A nanobody against a bacterial NUDIX domain protein: changes and their predicted effects

A lysine on a strand, with a glutamate two positions further along, gives this site its most distinctive feature: opposite charges side by side. Around the pair lie greasy side chains, a second acid near the chain's end, and loop backbone open to hydrogen bonds. The target is a NUDIX domain-containing protein from bacteria, and the binder is a nanobody. All structures and outcomes here were computed by a model; nothing was measured in a laboratory.

Target sequence: MEKKLIDVYPYRINGKNVEFLILKRSSQKIYANQWRMIGGKVEEGETFWQAALRELKEEISEKPSGFWTVPSVNSFYEHKTDTIHQIPAFAAKIEWTDERIKLDDEHSGYLWVKADQINEYIHWPEQKRLIRLINDILINQQILPEWIIDLK

Starting binder sequence: QVQLVESGGGLVQAGGSLRLSCTASGRAASTLDVAWFRQAPGKERDRVSAISSTGRNTWYHDSVKGRFTISRDNAKNTVYLQMNSLKPEDTAVYYCAADYFILSEDSDRYRYWGQGTQVTVSS

Backbone model:
Amino acid sequence: MEKKLIDVYPYRINGKNVEFLILKRSSQKIYANQWRMIGGKVEEGETFWQAALRELKEEISEKPSGFWTVPSVNSFYEHKTDTIHQIPAFAAKIEWTDERIKLDDEHSGYLWVKADQINEYIHWPEQKRLIRLINDILINQQILPEWIIDLK
Amino acid sequence: QVQLVESGGGLVQAGGSLRLSCTASGRAASTLDVAWFRQAPGKERDRVSAISSTGRNTWYHDSVKGRFTISRDNAKNTVYLQMNSLKPEDTAVYYCAADYFILSEDSDRYRYWGQGTQVTVSS
């Protein structure tokens, strides 16, 4: 059975200020001390978007106030498995608040960063491209109703 | 397709109160961030108050703080603007505006608008 993956891009917005949540891996886990976006595997019986919500809750204990599909897919070839991966991306609006984010035990810290600061933390070109796309949609364009996942 | 309908405007004496309502219908109406704008004749349109889709974040223009209160009832997809201690300078057409997941001071960021409701405050 082919592994299915998702990425989640949590963000908050205040006027024209858009910030993305990045998480720091614990020093006691694989890829220690690296900064990353939320992501994971789709489990048996889940859709892609259900997996995205589960990962968000598991990693930061948050329910988004807005949830939508990014109109682009992270695609890449992995030579060791001879596999083309297609990773759907989801944007998750987190309400602007003074309360701290509660992380799982796989992460030791977090930062809210602007899109123009992302190169200092995130090394994966496709994740950087998707962050810039989301930022552009939020600042300069419109979220189309067809992208919205209603979380009632 | 989202539609917004305002109600609650009218004529009131200075010092009085009115409650405006903005009811949204359409796709994902409960996820809309909503703002009230007002425009007096010959003036530019100004943001009066705003509320996030969850109601957790609110904003008020300095000229209305302490007098106006914004709230929402997501079971009814309705946003309210309670306007107390009204002054003649509050006279304007009041518009509700909304968009998904954007709480902005800029009116051009909102794609959905009501047709407006007149509020007239006599001295």
């Amino acid at each position: 059975m082919e592994k299915k993956l998702i990425d989640v891009y949590p963000y908050r917005i205040n006027g024209k200020n858009v910030e993305f949540l990045i998480l720091k891996r614990s020093s006691q886990k694989i890829y220690a001390n690296q900064w990353r976006m939320i992501g994971g595997k789709v489990e048996e019986g889940e859709t892609f978007w259900q997996a995205a919500l589960r990962e968000l809750k598991e990693e930061i204990s948050e329910k988004p106030s807005g949830f939508w599909t990014v109109p682009s897919v992270n695609s890449f070839y992995e030579h060791k498995t001879d596999t083309i991966h297609q990773i759907p991306a989801f944007a998750a609006k987190i309400e602007w608040t003074d309360e701290r984010i509660k992380l799982d035990d796989e992460h030791s810290g977090y930062l809210w960063v602007k899109a123009d600061q992302i190169n200092e933390y995130i090394h994966w070109p496709e994740q950087k491209r998707l962050i810039r796309l989301i930022n552009d949609i939020l600042i300069n364009q419109q979220i189309l109703p067809e992208w919205i996942i209603d979380l009632k | 397709q989202v539609q917004l309908v305002e109600s609650g405007g009218g004529l009131v004496q200075a010092g009085g109160s009115l409650r405006l309502s903005c009811t949204a219908s359409g796709r994902a109406a409960s996820t809309l961030d909503v703002a009230w704008f007002r425009q007096a004749p010959g003036k530019e349109r100004d943001r009066v108050s705003a509320i996030s889709s969850t109601g957790r974040n609110t904003w008020y223009h300095d000229s209305v703080k302490g007098r106006f209160t914004i709230s929402r009832d997501n079971a009814k997809n309705t946003v309210y603007l309670q306007m107390n201690s009204l002054k003649p300078e509050d006279t304007a057409v009041y518009y509700c505006a909304a968009d998904y997941f954007i709480l902005s001071e800029d009116s051009d960021r909102y794609r959905y608008w009501g047709q407006g409701t007149q509020v007239t405050v006599s001295s």

Both chains are numbered sequentially, not by an antibody scheme. The lysine is K93, the glutamate E95 and the second acid D150. In the starting model, binder D33 (CDR1) formed a salt bridge with K93, while S52 and T54 (CDR2) hydrogen-bonded to E95. In CDR3, Y100 and F101 lay against greasy target residues, and the side chains of R109 and R111 bonded to target backbone.

The first candidate carried two neighbouring CDR3 changes, I102L and L103P. Together they were predicted to be helpful, and the candidate became the parent. I102 had packed on target L138, which L102 only grazed. L103 had shared a backbone-to-backbone hydrogen bond with G15; P103 instead rested on I13. That greasy contact may have repaid the lost bond, though the two changes were not separated.

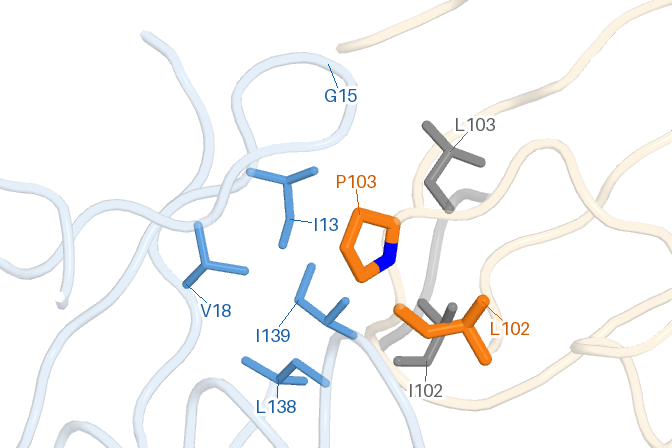
Changes I102L and L103P near target residues I13, G15 and L138, with the old side chains gray, the new ones orange and the target's residues blue. In every panel, a dashed line is a polar contact in that particular model; a bond that most other predictions lack is treated as absent in the text.

Next came S52R in CDR2 with R111N in CDR3. This candidate scored far below the parent, which was kept. S52 had hydrogen-bonded to E95, and R111 had packed on Q142 while its side chain bonded to the backbone of I143. The model found no trustworthy placement for the new complex, so its contacts cannot explain the result.

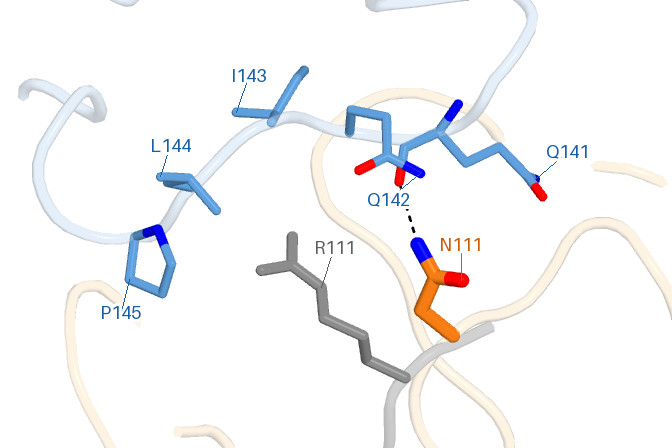
Change R111N near target residues Q142 and I143.

A28G (CDR1), S53N (CDR2) and P103S (CDR3) were then tried together. The candidate was predicted to be harmful, and the parent stayed. N53 gained a side-chain hydrogen bond to the backbone of S65, and S103 gained one to the backbone of G15. But S103 gave up the packing on I13, G28 made only slight contact, and R109 lost its bonds to the backbone of L138 and Q141. Those losses probably outweighed the gains.

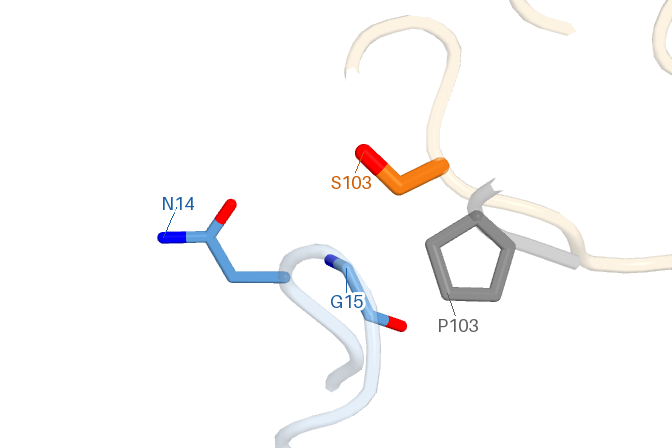
Change P103S near target residues N14 and G15.

Another candidate combined L32V in CDR1 with S53N and N57T in CDR2. It scored above the parent and replaced it. Residue 32 touched no target residue before or after. N53 again bonded to the backbone of S65, where S53 had made only light contact, and T57 brushed E95. S30 gained a hydrogen bond to D150, yet the D33–K93 salt bridge and the S52–E95 bond were absent from this model. Asparagine's longer polar side chain may have helped, but the contacts are mixed.

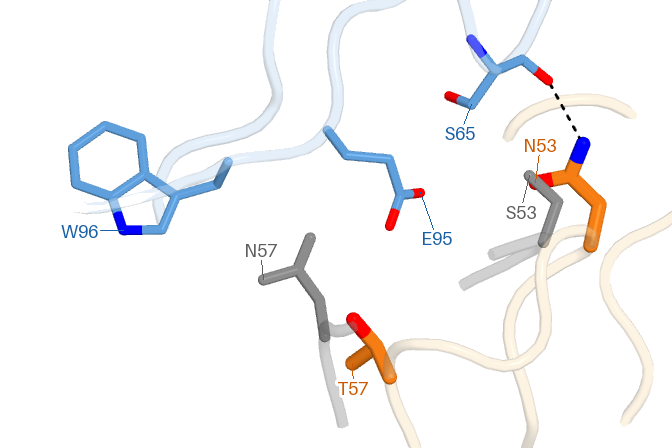
Changes S53N and N57T near target residues S65, E95 and W96.

F101G and R109K, both in CDR3, followed. They were predicted to be strongly harmful, and the parent was retained. F101 had packed on G66, W68, K93, I143 and I148; G101 only skimmed I143. R109 had packed on Q141 and bonded to it through its own backbone, whereas K109 had no steady contact. The D33–K93 salt bridge returned, but not the score. Glycine has no side chain to fill a greasy space, a likely part of the loss.

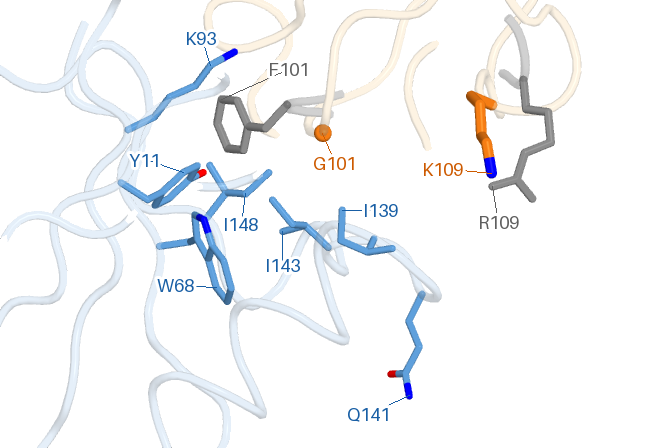
Changes F101G and R109K near target residues W68, K93, Q141, I143 and I148.

R109K was tried again, this time beside R56G in CDR2. The candidate scored below the parent and was not carried forward. R56 had packed on E95, a natural neighbour for a positive charge, and G56 reached nothing. K109 merely grazed Q141, and T54 lost its packing on E95. Removing the positive side chain beside E95 may have cost something, but either change could be responsible.

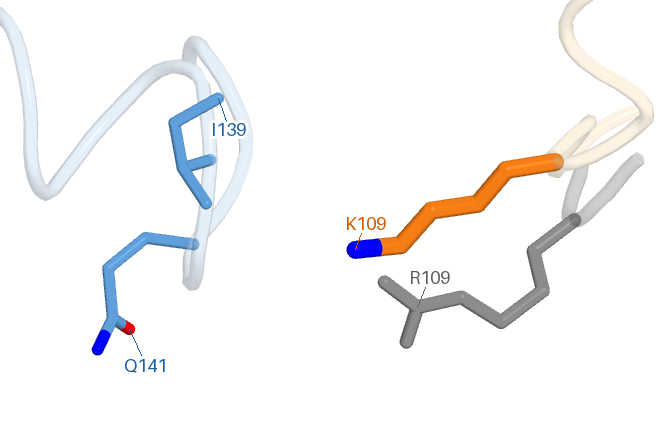
Change R109K near target residues I139 and Q141.

The next pair was R27N in CDR1 and R111Y in CDR3. It scored far below the parent, which remained in place. R27 had packed on P145 and E146 and formed a salt bridge with E146; N27 kept only a side-chain bond to the backbone of P145. Y111 packed on Q142 but lost R111's bond to the backbone of I143. D33, S52 and T57 all gained polar contacts with K93 or E95, so the drop probably reflects the lost arginine contacts, from one position or both.

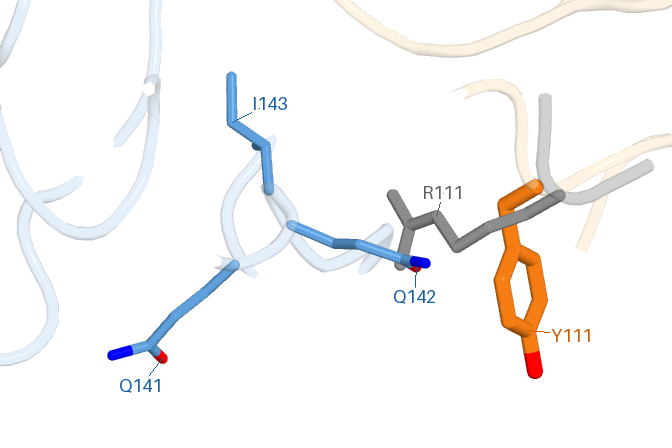
Change R111Y near target residues Q141, Q142 and I143.

F101I and L102W changed two adjoining CDR3 residues. The candidate was predicted to be harmful, leaving the parent unchanged. The binder shifted on the target: I101 packed on L138 instead of the broad patch F101 had covered, and W102 did no more than brush I13 and K93. D33 and S52 regained their bonds to K93 and E95, while P103 lost its packing on L138 and I139. Isoleucine has no aromatic ring, which may matter here, but the shift blurs any simple reading.

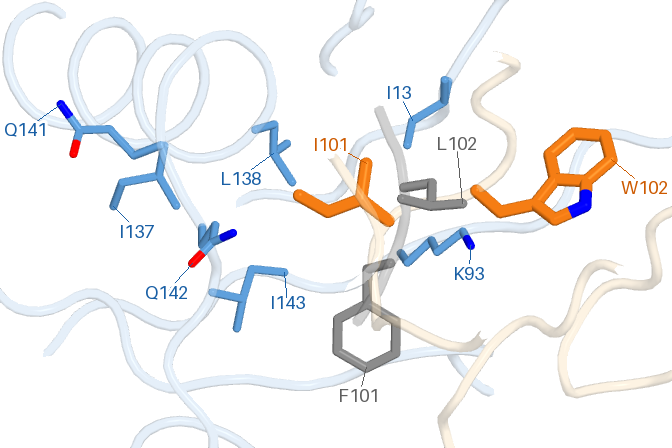
Changes F101I and L102W near target residues I13, K93, L138 and I143.

Two CDR1 changes came next, A28L and T31Y. Together they were predicted to be helpful, and this candidate became the new parent. A28 had packed on I148 alone; L28 covered P145, I148 and D150. T31 had barely met I148, whereas Y31 packed on D150, hydrogen-bonded to it and bonded to the backbone of L151. D33 again paired with K93, and S52 and T57 bonded to E95. Larger side chains probably made better use of the target's end, though R27 and S30 lost contacts there.

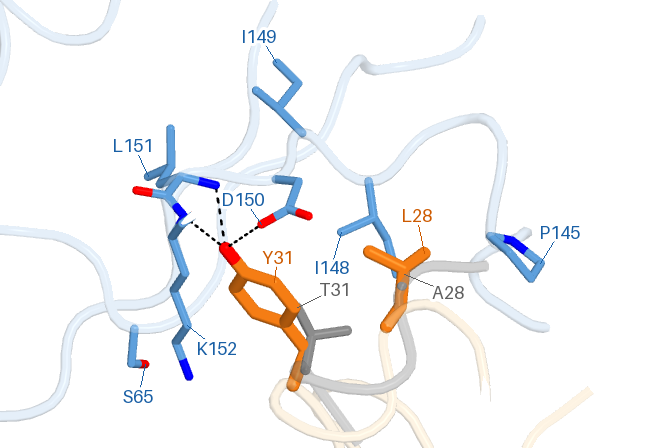
Changes A28L and T31Y near target residues P145, I148, D150 and L151.

Y31A and D33E in CDR1 were joined by R111K in CDR3. This candidate scored far below the parent, which was kept. A31 lost every steady contact Y31 had made. E33 kept the negative charge but not the salt bridge with K93. K111 still bonded to the backbone of I143, without R111's packing on Q142. Alanine can replace neither tyrosine's ring nor its hydroxyl, a plausible share of the loss.

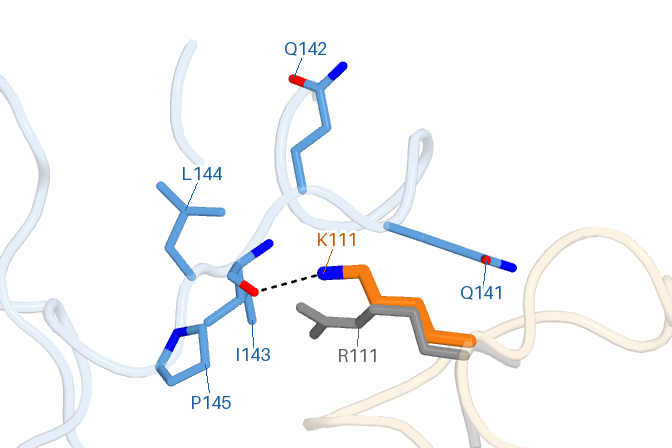
Change R111K near target residues Q142 and I143.

L28G in CDR1 was paired with F101N in CDR3. The pair was predicted to be strongly harmful, so the parent stood. G28 grazed I148 where L28 had packed on three residues. F101, by now packing on I143, gave way to N101, which lay against I13 instead. S52 lost its bond to E95, and R109 its bond to the backbone of L138. Both changes removed greasy surface, which likely hurt.

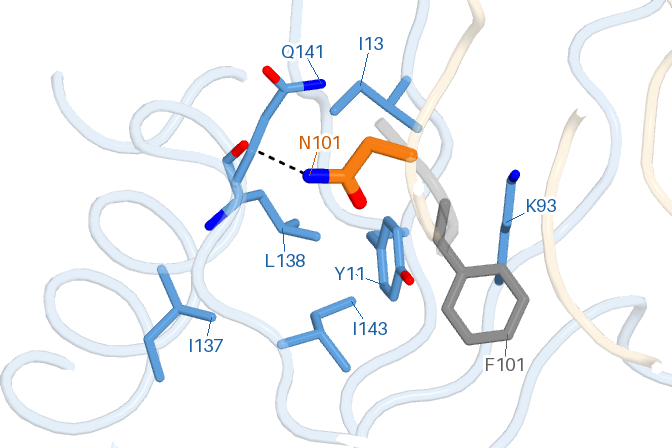
Change F101N near target residues I13, K93 and I143.

Another candidate held D33W in CDR1 and P103D in CDR3. It scored below the parent and was set aside. W33 made no steady contact, ending the salt bridge with K93, and D103 only touched N14 and G15 where P103 had packed on I13. Y100 gained packing on P145, and F101 on S65. Tryptophan carries no charge to pair with lysine, one likely reason among several.

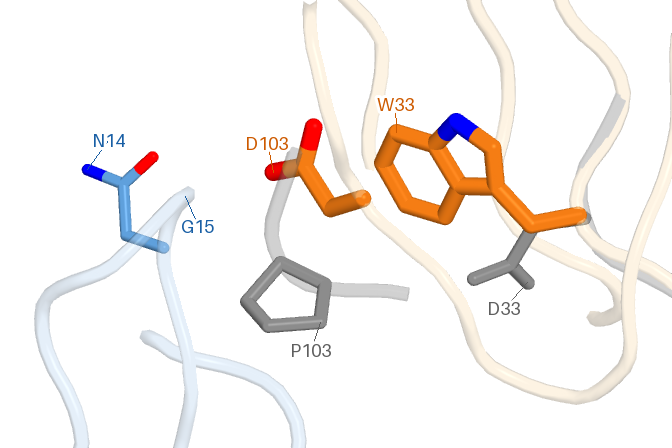
Changes P103D and D33W near target residues N14 and G15.

S52K and T57H in CDR2 were combined with P103M in CDR3. The candidate was predicted to be harmful, and the parent was unchanged. K52's side chain bonded to the backbone of I13, but its positive charge sat close to K93. H57 lost T57's bond to E95, M103 merely grazed G15, and the D33–K93 salt bridge disappeared. Repulsion between the two lysines may have contributed.

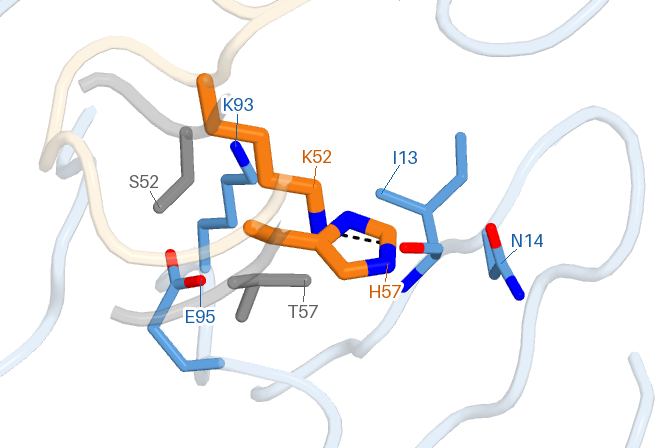
Changes S52K and T57H near target residues I13, K93 and E95.

R56D in CDR2 was tested with Y100F and R111Y in CDR3. Together they scored far below the parent, which held its place. D56 put a negative charge near E95, where R56 had packed. F100 touched more than Y100 had, adding I143 and P145 to I148. Y111 packed on Q142 and P145 but lost the bond to the backbone of I143. Like charges at E95 are a reasonable suspect, and the extra greasy contact did not rescue the design.

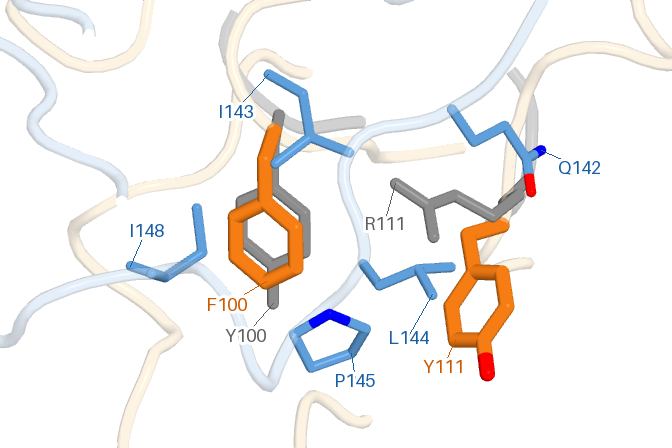
Changes Y100F and R111Y near target residues Q142, I143, P145 and I148.

Y100L and S104H, both in CDR3, made up another candidate. It scored below the parent and was not adopted. L100 packed on P145 as well as I148, and H104 skimmed L138 where S104 had touched nothing. The one recorded loss was L28's packing on D150. These contacts do not really explain the result.

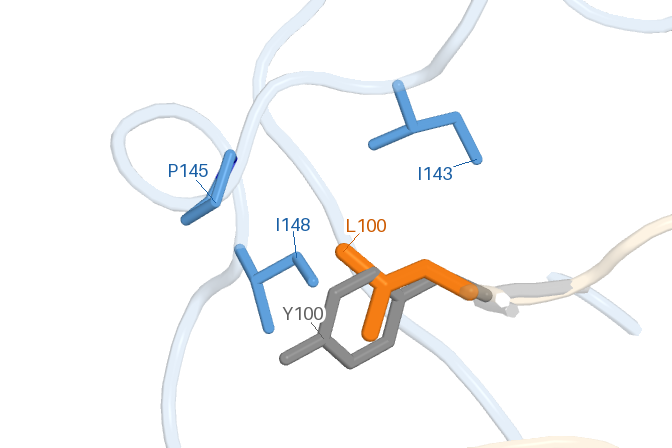
Change Y100L near target residues I143, P145 and I148.

Y31L in CDR1 was tried with Y100R and R109H in CDR3. The candidate was predicted to be strongly harmful, and the parent remained. Y31 had held D150 and the backbone of L151, Y100 had packed on I148, and R109 had bonded to the backbone of L138, I139 and Q141. No reliable placement emerged for the new complex, so the cause cannot be traced.

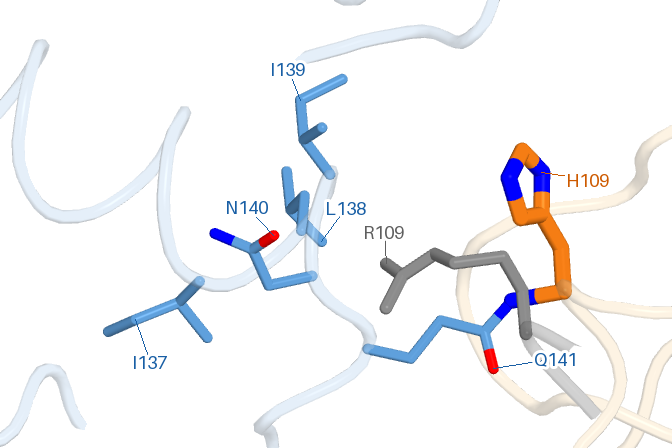
Change R109H near target residues L138, I139, N140 and Q141.

L28P in CDR1 was joined by Y100N in CDR3. The candidate scored far below the parent, which was retained. P28 lost all steady contact with P145, I148 and D150, and Y31 lost its bond to the backbone of L151. N100 still packed on I148, and N53 gained a bond to K93. The lost greasy contact at position 28 probably weighed most visibly, but polar N100 may have added to it.

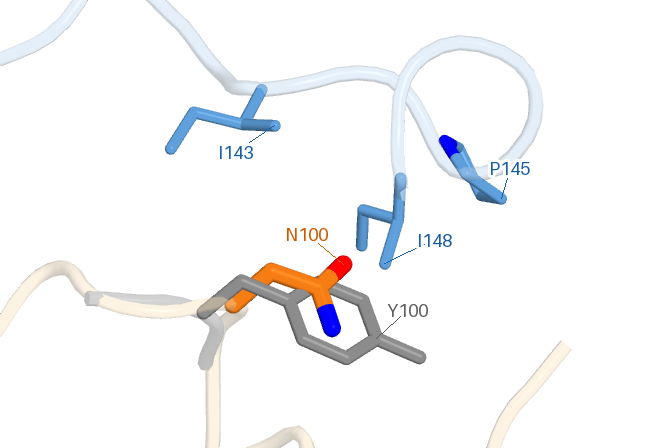
Change Y100N near target residues I143, P145 and I148.

S52Y and N53T in CDR2 were combined with R111V in CDR3. They were predicted to be strongly harmful, and the parent stayed. Y52 packed on K93 and E95 and bonded to the backbone of I13, but gave up S52's bond to E95. T53 lost the bond to the backbone of S65, and V111 only brushed Q142. Valine cannot hydrogen-bond through its side chain as arginine did, which may explain part of the drop.

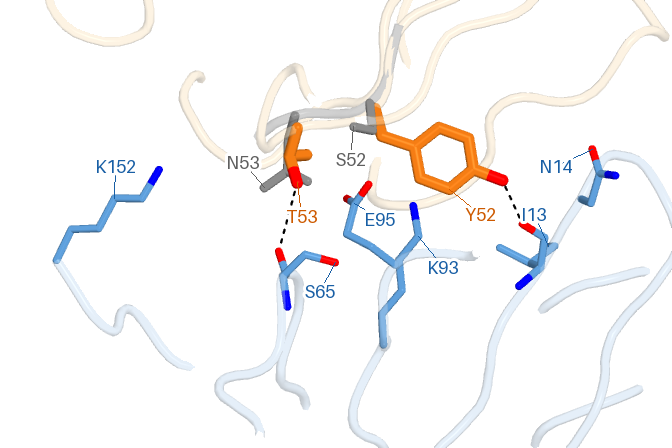
Changes S52Y and N53T near target residues I13, S65, K93 and E95.

The overall best was therefore the candidate with A28L and T31Y, built on the earlier L32V, S53N, N57T, I102L and L103P. It scored far above the starting design, though the model was only moderately confident in its interface.

Final binder sequence: QVQLVESGGGLVQAGGSLRLSCTASGRLASYVDVAWFRQAPGKERDRVSAISNTGRTTWYHDSVKGRFTISRDNAKNTVYLQMNSLKPEDTAVYYCAADYFLPSEDSDRYRYWGQGTQVTVSS

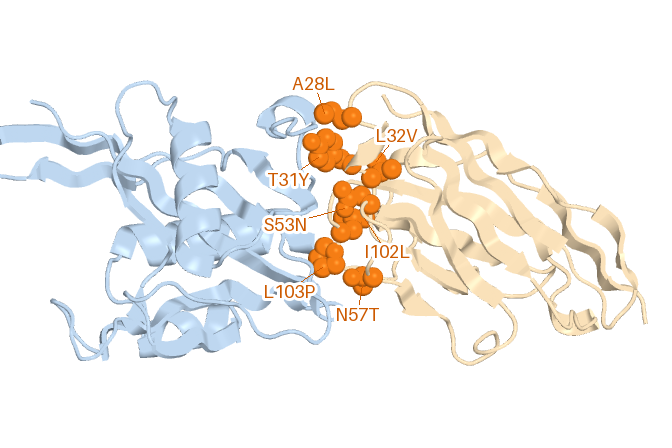
The whole final complex, with the target pale blue, the binder pale orange and the side chains that differ from the start shown as orange spheres.

What this target wants, as far as the predictions show, is a match to each part of its surface. Near K93 they favor an acid at 33, and D33 over E or W. Around E95 they favor small polar residues at 52 and 57 and a positive one at 56, with N53 reaching the backbone of S65. At the target's end they favor a greasy L28 beside P145 and I148, and Y31 beside D150.

In CDR3 they favor aromatic residues at 100 and 101, P103 against I13, and arginines at 109 and 111 bonding to the backbone from L138 to I143. Every replacement tried at 109 or 111 fell in a candidate that scored lower. The predictions speak against glycine at 28, 56 or 101, a positive charge at 52 and a negative one at 56. Because changes were always made in groups, each of these lessons is a lead rather than a proven rule.